# Side-chain changes in a nanobody against an Hpt domain-containing protein

The target was an Hpt domain-containing protein from Oxalobacteraceae.

Target sequence: MNTMIYTHCKPALLLDTVGGDREVFLELAEIFVRESTECLAHLTSAAQAGNIVQMGYQSHSLKGTVGPLGANTLTAMLFAIEEECSRKECVCDKQRLARILTELQQVNREMQHYIAHL

Starting nanobody, numbered sequentially along the chain: EVQLQASGGGFVQPGGSLRLSCAASGSLSSFYVVGWFRQAPGKEREFVSAITISSDVKSYYADSVKGRFTISRDNSKNTVYLQMNSLRAEDTATYYCAPLLGAGYEGGQPYWGQGTQVTVSS

Predicted starting complex, target first:
């Protein structure tokens, strides 16, 4: 049962994963917001420092936080960074990081909307 | 890529105990939350328990297993455990461990693996 409101992620996937348990879902959502925000900050710092190893690690970690929510666009962006870093070819790109931030903000907005209408 | 592998299943009588292991192929810190799930034949996979890895330890349980199952972790062995006590016939299922948050997701689904069979029968 999809709606046009949820175009950046599918919060129902995470709720279904925990068997509809709202309390567990809300705890996981809180962890998601905290960990995704920290990962993006670390990815940004790694990119500013040219630290390809940390860029790859943080891209992989952030991909893991958003995957359970079905955030397919953001997942693809992060996979591309991870692959480039594994080849030691990742270029620091402020515009690329800004697009990732924007997409994460949309995922968070949809998550908050879902939580508010539980 | 760090993967999770469930093991430790077996046959047990009602009221008995088993301990399942979920071993990571690398550092357990690659995950933020690891969960146990189970699937009986003809039924949907259901949530059993979860534990946080990369933060303060918090544990979560489905209502059907509260008080009987205990989830734990040993980061030095890169393993998550599920201690199952007071087992009932209704606990018969294939048990899987998988990340709930963290590495190991592709396309909105974790790798489920083969799981480990738990059979509770007289």
């Amino acid at each position: 049962m999809n709606t046009m409101i949820y175009t950046h992620c599918k919060p129902a996937l995470l709720l279904d994963t925990v068997g509809g348990d709202r309390e567990v879902f809300l705890e996981l959502a809180e962890i998601f917001v905290r960990e995704s925000t920290e990962c993006l900050a670390h990815l940004t710092s790694a990119a500013q420092a040219g630290n390809i190893v940390q860029m790859g690690y943080q891209s992989h970690s952030l991909k893991g936080t958003v995957g359970p929510l079905g955030a397919n666009t953001l997942t693809a962006m992060l996979f591309a960074i991870e692959e480039e870093c594994s080849r030691k070819e990742c270029v620091c790109d402020k515009q690329r990081l800004a697009r990732i931030l924007t997409e994460l903000q949309q995922v968070n907005r949809e998550m908050q909307h879902y939580i508010a209408h539980l | 890529e760090v993967q999770l592998q469930a093991s430790g299943g077996g046959f047990v009588q009602p009221g008995g105990s088993l301990r399942l292991s979920c071993a990571a192929s690398g550092s357990l810190s690659s995950f933020y939350v690891v969960g146990w799930f189970r699937q009986a034949p003809g039924k949907e996979r259901e949530f059993v328990s979860a534990i946080t890895i990369s933060s303060d330890v918090k544990s979560y349980y489905a209502d059907s297993v509260k008080g009987r199952f205990t989830i734990s972790r040993d980061n030095s062995k890169n393993t998550v455990y599920l201690q199952m006590n007071s087992l009932r016939a209704e606990d018969t299922a294939t048990y899987y461990c998988a990340p709930l948050l963290g590495a190991g997701y592709e396309g909105g689904q974790p790798y489920w693996g083969q799981g480990t069979q738990v059979t509770v029968s007289s």

All structures and outcomes reported here were computed, and no affinity was measured.

## Step 1

The variant with Tyr32Arg, Ser55Asp, Asp56Glu and Ala103Ser showed reduced predicted binding. In the binder's CDR1, Tyr32 had packed against target Glu35 and Thr65, whereas arginine formed a salt bridge with Glu35 but left Thr65. In CDR3, Ser103 only grazed target His60, against which alanine had rested, and neither acidic CDR2 residue made a lasting contact. The new charge pair apparently did not offset the lost packing. The starting design remained the parent.

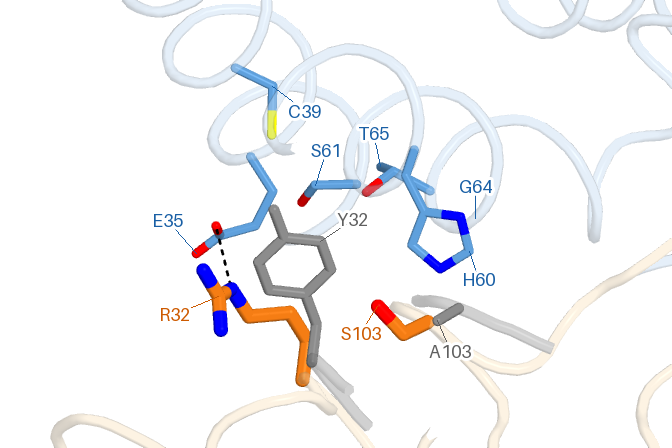
Tyr32Arg and Ala103Ser near target Glu35, His60 and Thr65, with old side chains gray, new ones orange and target residues blue. Each close-up shows one of several predicted models, with close polar atoms joined by dashes; the discussion ignores those that don't recur across predictions.

## Step 2

Ser54Lys, Ser55Asn, Leu101Phe and Tyr105Ser were predicted to make the nanobody bind much worse, and were dropped. Binder Leu101 in CDR3 had sat against the hydrophobic target residues Leu28, Ile31 and Pro68; phenylalanine met target Leu14 instead. Ser105 lost the tyrosine's contacts with target Gly67 and Pro68, and the backbone hydrogen bond from binder Gly102 to target Gly64 disappeared. Both CDR2 positions stayed peripheral, suggesting that the damage lay in CDR3.

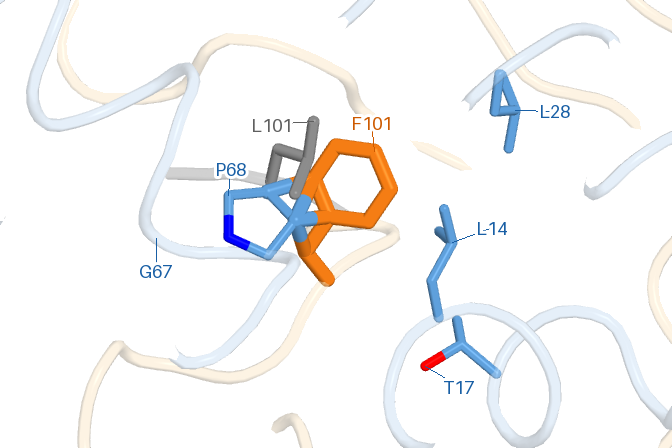
Leu101Phe among target Leu14, Leu28 and Pro68, with the parent laid onto the new pose.

## Step 3

Ser29Gly, Tyr32His and Leu101Ala decreased predicted binding, so the parent was kept. Binder His32 still lay against target Glu35 and hydrogen-bonded to Thr65, while Gly29 gave up a marginal contact with target Tyr57. Ala101 touched target Phe32 but no longer reached Leu28, Ile31 or Pro68. A methyl group was probably too small to cover that hydrophobic surface.

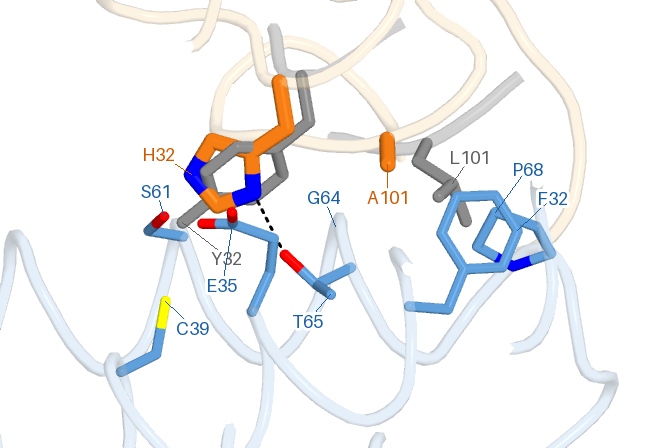
Tyr32His and Leu101Ala near target Phe32, Glu35, Thr65 and Pro68.

## Step 4

Leu100Val, Gly102Ala, Gly107His and Gly108Gln, all in CDR3, produced far weaker modelled binding and were discarded. Ala102 lacked the glycine's backbone hydrogen bond to target Gly64, Val100 made only glancing contacts, and His107 and Gln108 made no stable ones. The nanobody shifted. Binder Tyr60 gained target Leu28, but binder Val33 and Leu101 left target Ile31, and the salt bridge between binder Lys58 and target Glu27 broke. A side chain at 102 may have hindered the close approach of the backbones.

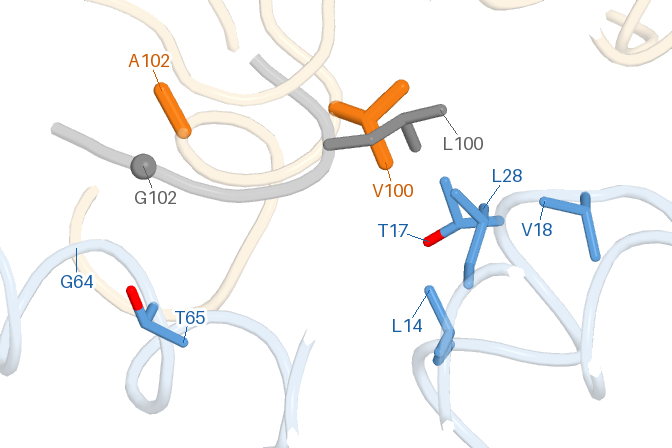
Leu100Val and Gly102Ala near target Thr17, Leu28 and Gly64.

## Step 5

The model suggested that Ser29Trp, Val33Thr, Ser55Gly and Tyr105Asp left affinity lower than the parent's, and they were not kept. In CDR1, the more polar Thr33 held target Leu28 but lost Ile31. Asp105 traded the ring's packing on target Gly67 and Pro68 for a hydrogen bond involving the backbone with target Lys63. Binder Glu106 also engaged target Lys63 and Phe79, and Leu101 gained target Thr65, while Trp29 and Gly55 found no partner. These gains seemed not to replace the lost nonpolar contacts.

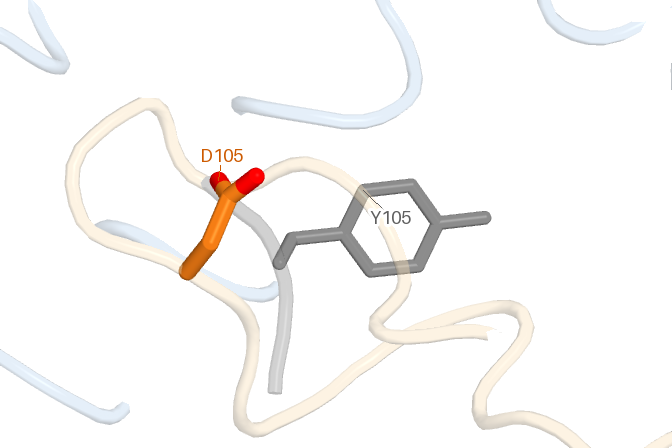
Tyr105Asp, with the parent laid onto the new pose and no target residue near enough to be drawn.

## Step 6

Tyr32Gln, Ser54Asn and Gly102Thr were predicted to hurt binding severely, and the parent stood. Gln32 hydrogen-bonded to target Ser61 in place of the ring's packing on Glu35 and Thr65, and Asn54 merely brushed target Tyr57. Thr102 kept the backbone bond to target Gly64, yet the nanobody moved, separating binder Leu101 from target Pro68 and binder Tyr105 from target Gly67. That bond alone was evidently not enough to hold the loop in place.

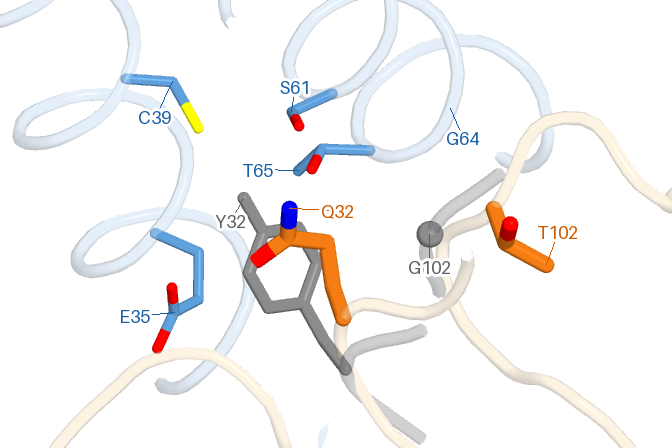
Tyr32Gln and Gly102Thr near target Glu35, Ser61, Gly64 and Thr65.

## Step 7

The variant with Thr52Trp, Gly102Asn and Tyr105Ile showed greatly reduced predicted binding and was set aside. It could not be placed reliably on the target, so its contacts offered no explanation. In the parent, binder Thr52 in CDR2 had skimmed target Ile31, Gly102 had bonded to target Gly64, and Tyr105 had covered target Gly67 and Pro68. Added bulk at 52 or 102, or loss of the flat ring, could each have contributed.

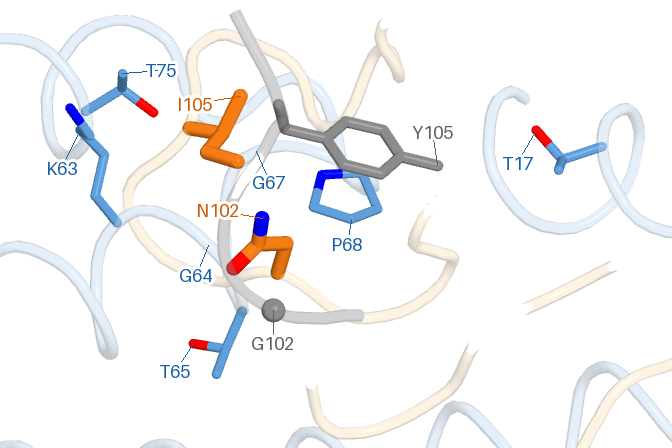
Tyr105Ile and Gly102Asn near target Gly64, Gly67 and Pro68, with the variant laid onto the parent's pose.

## Step 8

With Ser29Ala, Tyr32Asp and Gly102Asn, the nanobody was expected to bind far worse, and the parent was retained. No trustworthy binding geometry emerged. In the parent's arrangement, Asp32 would have put a negative charge beside target Glu35, and Asn102 might have crowded target Gly64, though both explanations remained inferences. Binder Ser29 had made only a faint contact with target Tyr57.

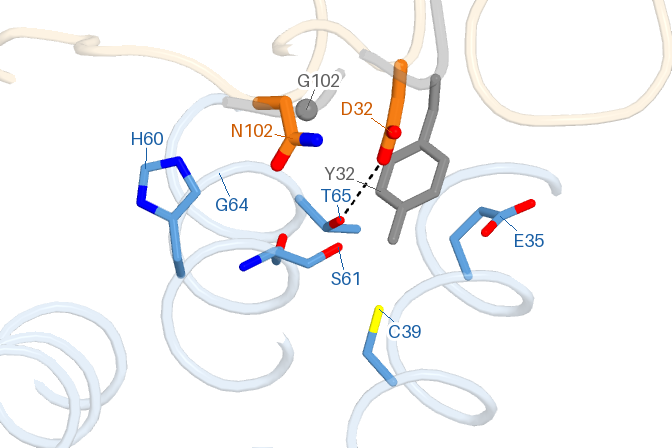
Tyr32Asp and Gly102Asn with target Glu35, Gly64 and Thr65.

## Step 9

Tyr32Ser, Gly107Asn and Gly108Leu increased predicted binding, and this variant became the parent. Ser32 replaced the ring's packing with a hydrogen bond to target Glu35, whose carboxylate is a good acceptor for a small hydroxyl. Binder Leu101 gained target Thr65, while Val33 lost target Leu28. Neither Asn107 nor Leu108 contacted the target consistently, so the contacts explained the gain only in part.

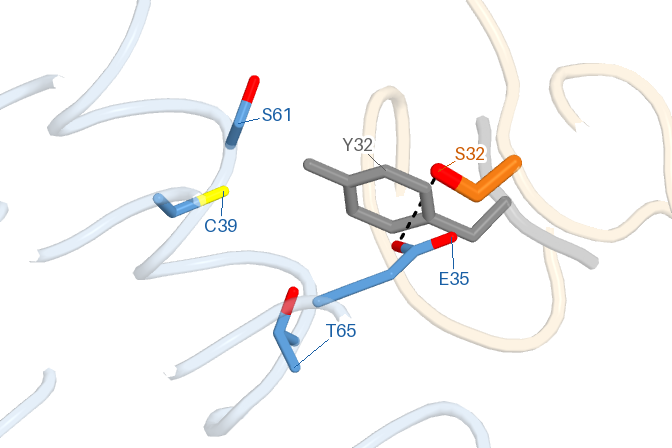
Tyr32Ser near target Glu35, Cys39, Ser61 and Thr65.

## Step 10

Ser32Asn, Val33Phe and Leu100Tyr produced much weaker predicted binding and were abandoned. The model found no dependable pose. In the parent, binder Ser32 had bonded to target Glu35, Val33 had rested on target Ile31, and Leu100 on target Leu28. Aromatic rings in place of both aliphatic residues may have overfilled the space against this target helix.

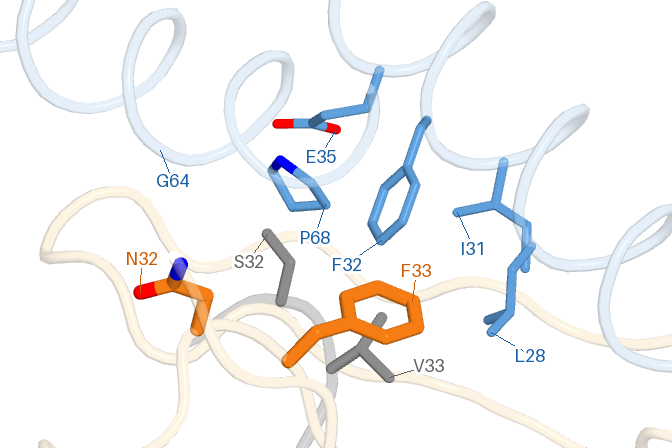
Val33Phe and Ser32Asn with target Leu28, Ile31, Phe32 and Glu35.

## Step 11

The model suggested that Ser32Phe, Ala103Gly, Tyr105Phe and Asn107Gly raised affinity, and all were carried forward. Binder Phe32 gave up the serine's hydrogen bond but packed against target Glu35, Cys39 and Thr65. Phe105 kept target Pro68, though not Gly64 or Gly67, and both new glycines touched the target only lightly. Elsewhere, binder Glu1 hydrogen-bonded to target His60, and Val33 regained target Leu28 as Leu100 left it. The broader nonpolar contact at 32 was a plausible contributor, but was not isolated.

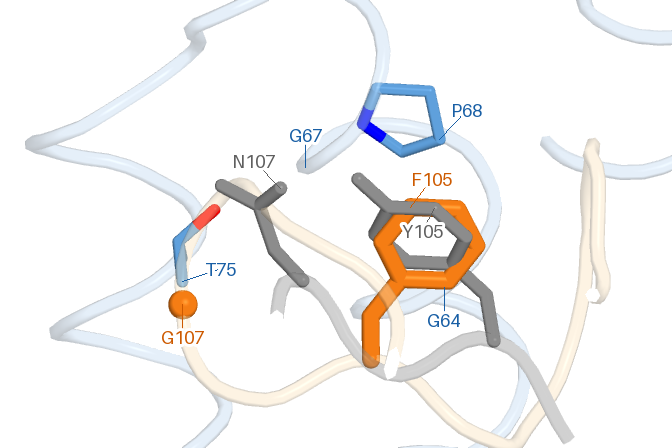
Tyr105Phe and Asn107Gly near target Gly64, Gly67, Pro68 and Thr75.

## Step 12

Leu100Ile, Gly102Pro and Phe105Trp were predicted to hurt binding greatly, leaving the step 11 design as parent. Proline has no backbone NH and restricts loop shape; Pro102 lost the bond to target Gly64 and lay against Gly67 and Pro68. Ile100 settled on target Thr17, but Trp105 had no steady partner. As the nanobody shifted, binder Phe32, Leu101 and Glu1 lost target Cys39, Pro68 and His60, respectively.

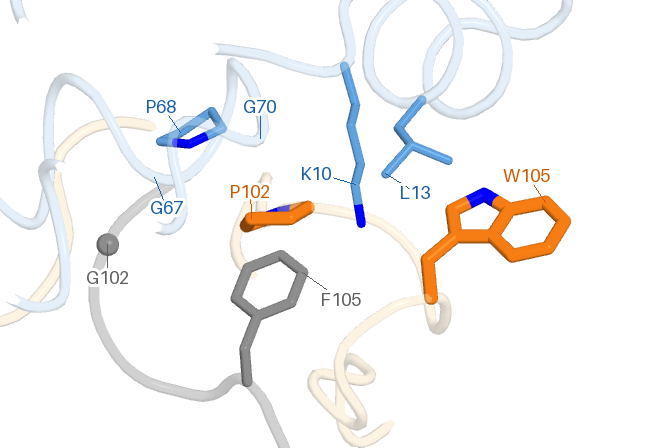
Gly102Pro and Phe105Trp near target Leu13, Gly67 and Pro68, with the parent laid onto the new pose.

## Step 13

The variant with Thr52Ser and Phe105Met showed essentially unchanged predicted binding and did not replace the parent. Ser52 skimmed target Ile31, as threonine had. Met105 packed on target Lys63 and Gly67 instead of Pro68. Binder Leu101 exchanged target Pro68 for Phe32, and Glu1 lost its bond to target His60. A flexible hydrophobic chain thus appeared to be an adequate substitute for the ring at 105.

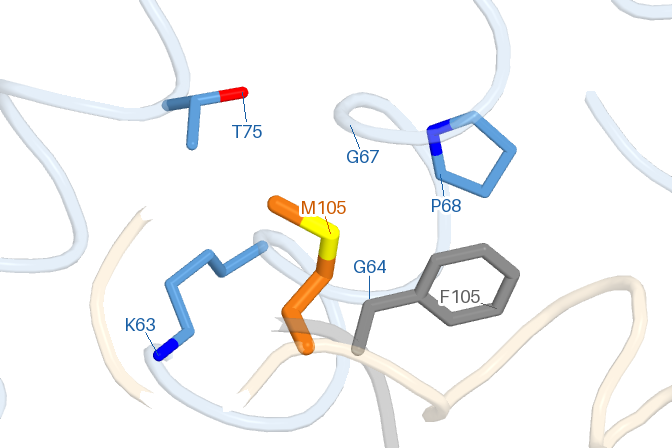
Phe105Met near target Lys63, Gly67 and Pro68.

## Step 14

Phe32Tyr, Phe105Tyr, Glu106Ser and Leu108Gly were predicted to make the nanobody bind worse, and were not adopted. Tyr32 kept target Glu35 and Thr65 but met Ser61 rather than Cys39. Tyr105 covered target Gly67 and Pro68, and position 106 stayed out of contact. In this parent, binder Leu108 had packed on target Gly67, Gly70 and Asn72, whereas glycine only grazed Gly67. Losing that side chain or the Cys39 contact could have accounted for the decline.

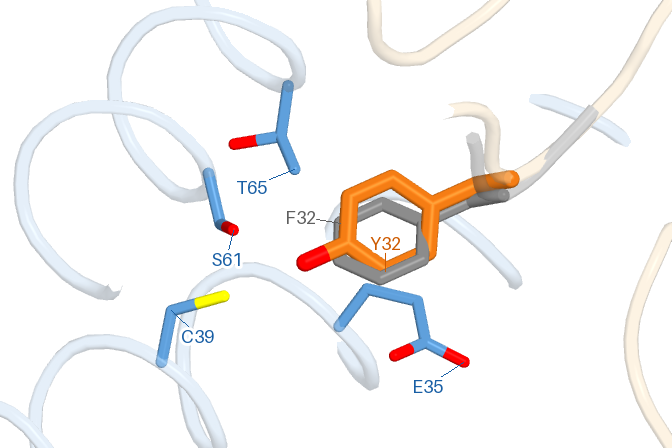
Phe32Tyr near target Glu35, Cys39, Ser61 and Thr65.

## Step 15

Ser30Leu, Leu101Tyr and Gly107Tyr sharply decreased predicted binding, and the parent was unchanged. Leucine at 101 had packed on target Ile31, Thr65 and Pro68, but tyrosine only brushed Gly67 and Pro68. Tyr107 scarcely reached target Asn72, and Leu30 made no stable contact. In the shifted pose, binder Val33 moved from target Ile31 to Phe32 and binder Tyr60 gained target Leu28, while contacts with target Cys39 and His60 were lost. As in step 2, a ring seemed to fit poorly at 101.

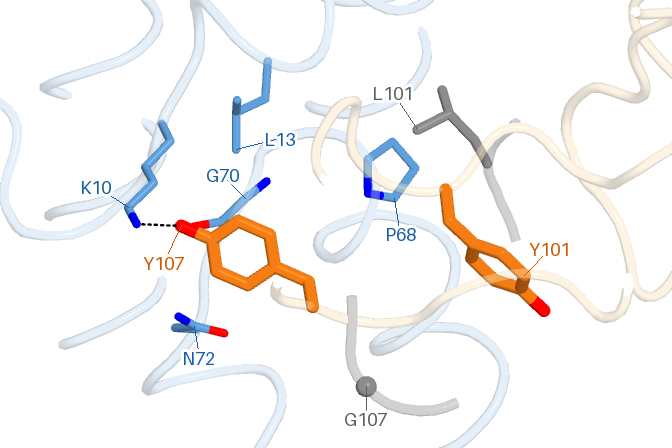
Leu101Tyr and Gly107Tyr near target Leu13, Pro68 and Asn72, with the parent laid onto the new pose.

## Step 16

Phe32His and Lys58Trp produced far weaker computed binding and were discarded. His32 kept target Glu35 and Thr65, hydrogen-bonding to the latter, but lost Cys39. In CDR2, the uncharged Trp58 could not maintain lysine's salt bridge with target Glu27. Binder Leu101 also left target Thr65, and Glu1 left target His60. The costs of the smaller, polar ring and the missing charge could not be separated.

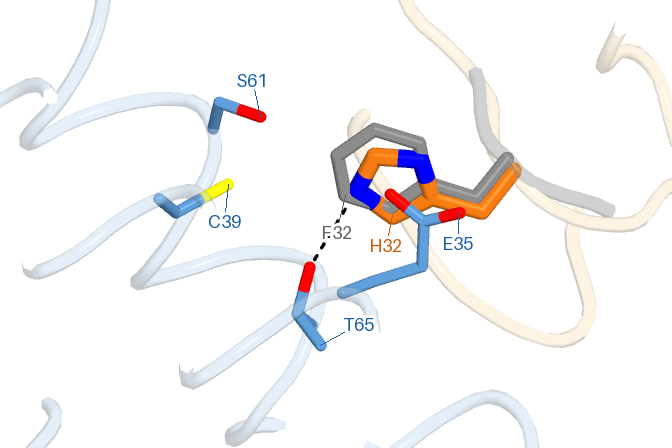
Phe32His near target Glu35, Cys39 and Thr65.

## Step 17

The model suggested that Gly104Ser and Leu108Phe left affinity higher than before, and both were kept. Ser104, like glycine, only grazed target His60. Phe108 packed on target Leu13 and Pro68, a more hydrophobic surface than the Gly67, Gly70 and Asn72 that leucine had covered. Binder Leu101 gained target Phe32 and Phe105 gained target Gly64, although Glu1 lost target His60. The new ring was the likelier source of the gain, but was not tested alone.

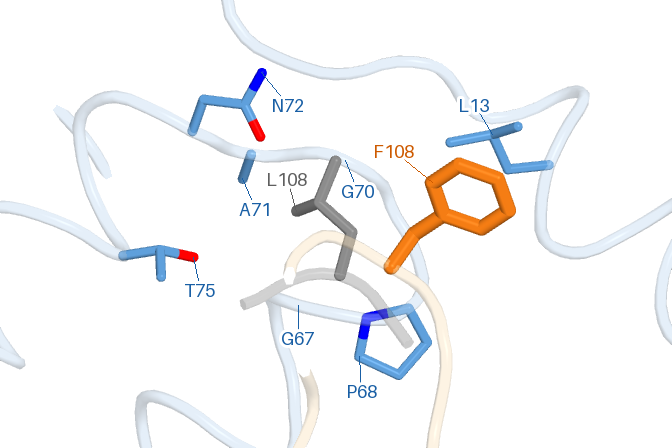
Leu108Phe near target Leu13, Gly67, Pro68, Gly70 and Asn72.

## Final design

The step 17 variant was the best overall, with a confidently modelled interface and much stronger predicted binding than the start. Its net changes were Tyr32Phe, Ala103Gly, Gly104Ser, Tyr105Phe and Gly108Phe.

Final sequence: EVQLQASGGGFVQPGGSLRLSCAASGSLSSFFVVGWFRQAPGKEREFVSAITISSDVKSYYADSVKGRFTISRDNSKNTVYLQMNSLRAEDTATYYCAPLLGGSFEGFQPYWGQGTQVTVSS

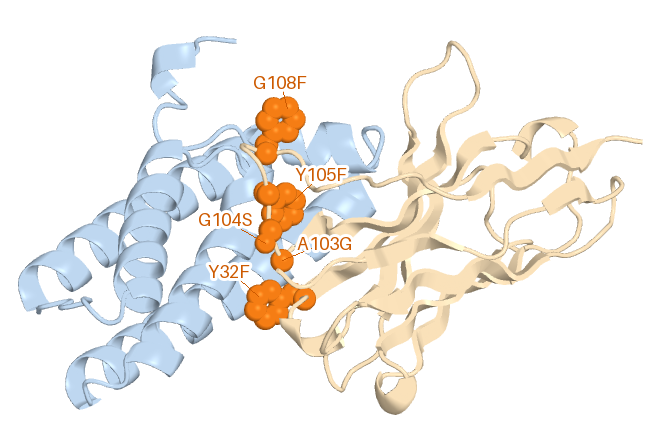
The final complex, with the target pale blue, the binder pale orange and side chains that differ from the start as orange spheres.

## What the predictions favored

The predictions favored compact aliphatic side chains at the center: binder Val33 on target Leu28 and Ile31, and binder Leu101 on target Leu28, Ile31 and Phe32. Beside them, binder Gly102 formed a backbone hydrogen bond with target Gly64. Every variant that replaced one of these three fared worse, although always with other changes present.

Hydrophobic rings suited the flanks. Binder Phe32 covered target Glu35, Cys39 and Thr65, although serine there also appeared in an improved design. Binder Phe105 covered target Gly64 and Pro68, with methionine apparently tolerated at that position, and Phe108 reached target Leu13 and Pro68.

The unchanged framework supplied further rings: binder Phe37 on target Thr17, Phe47 on target Val18 and Val24, and Tyr60 on target Val24 and Glu27. Binder Asp63 lay near the like-charged target Asp21, a possible liability that was not tested.

The predictions argued against any side chain at binder position 102, aromatic bulk at 33, 100 or 101, alanine at 101, charge at 32, and short polar residues at 105. They also gave reason for caution in removing binder Lys58, although its salt bridge with target Glu27 was not among the final design's main contacts.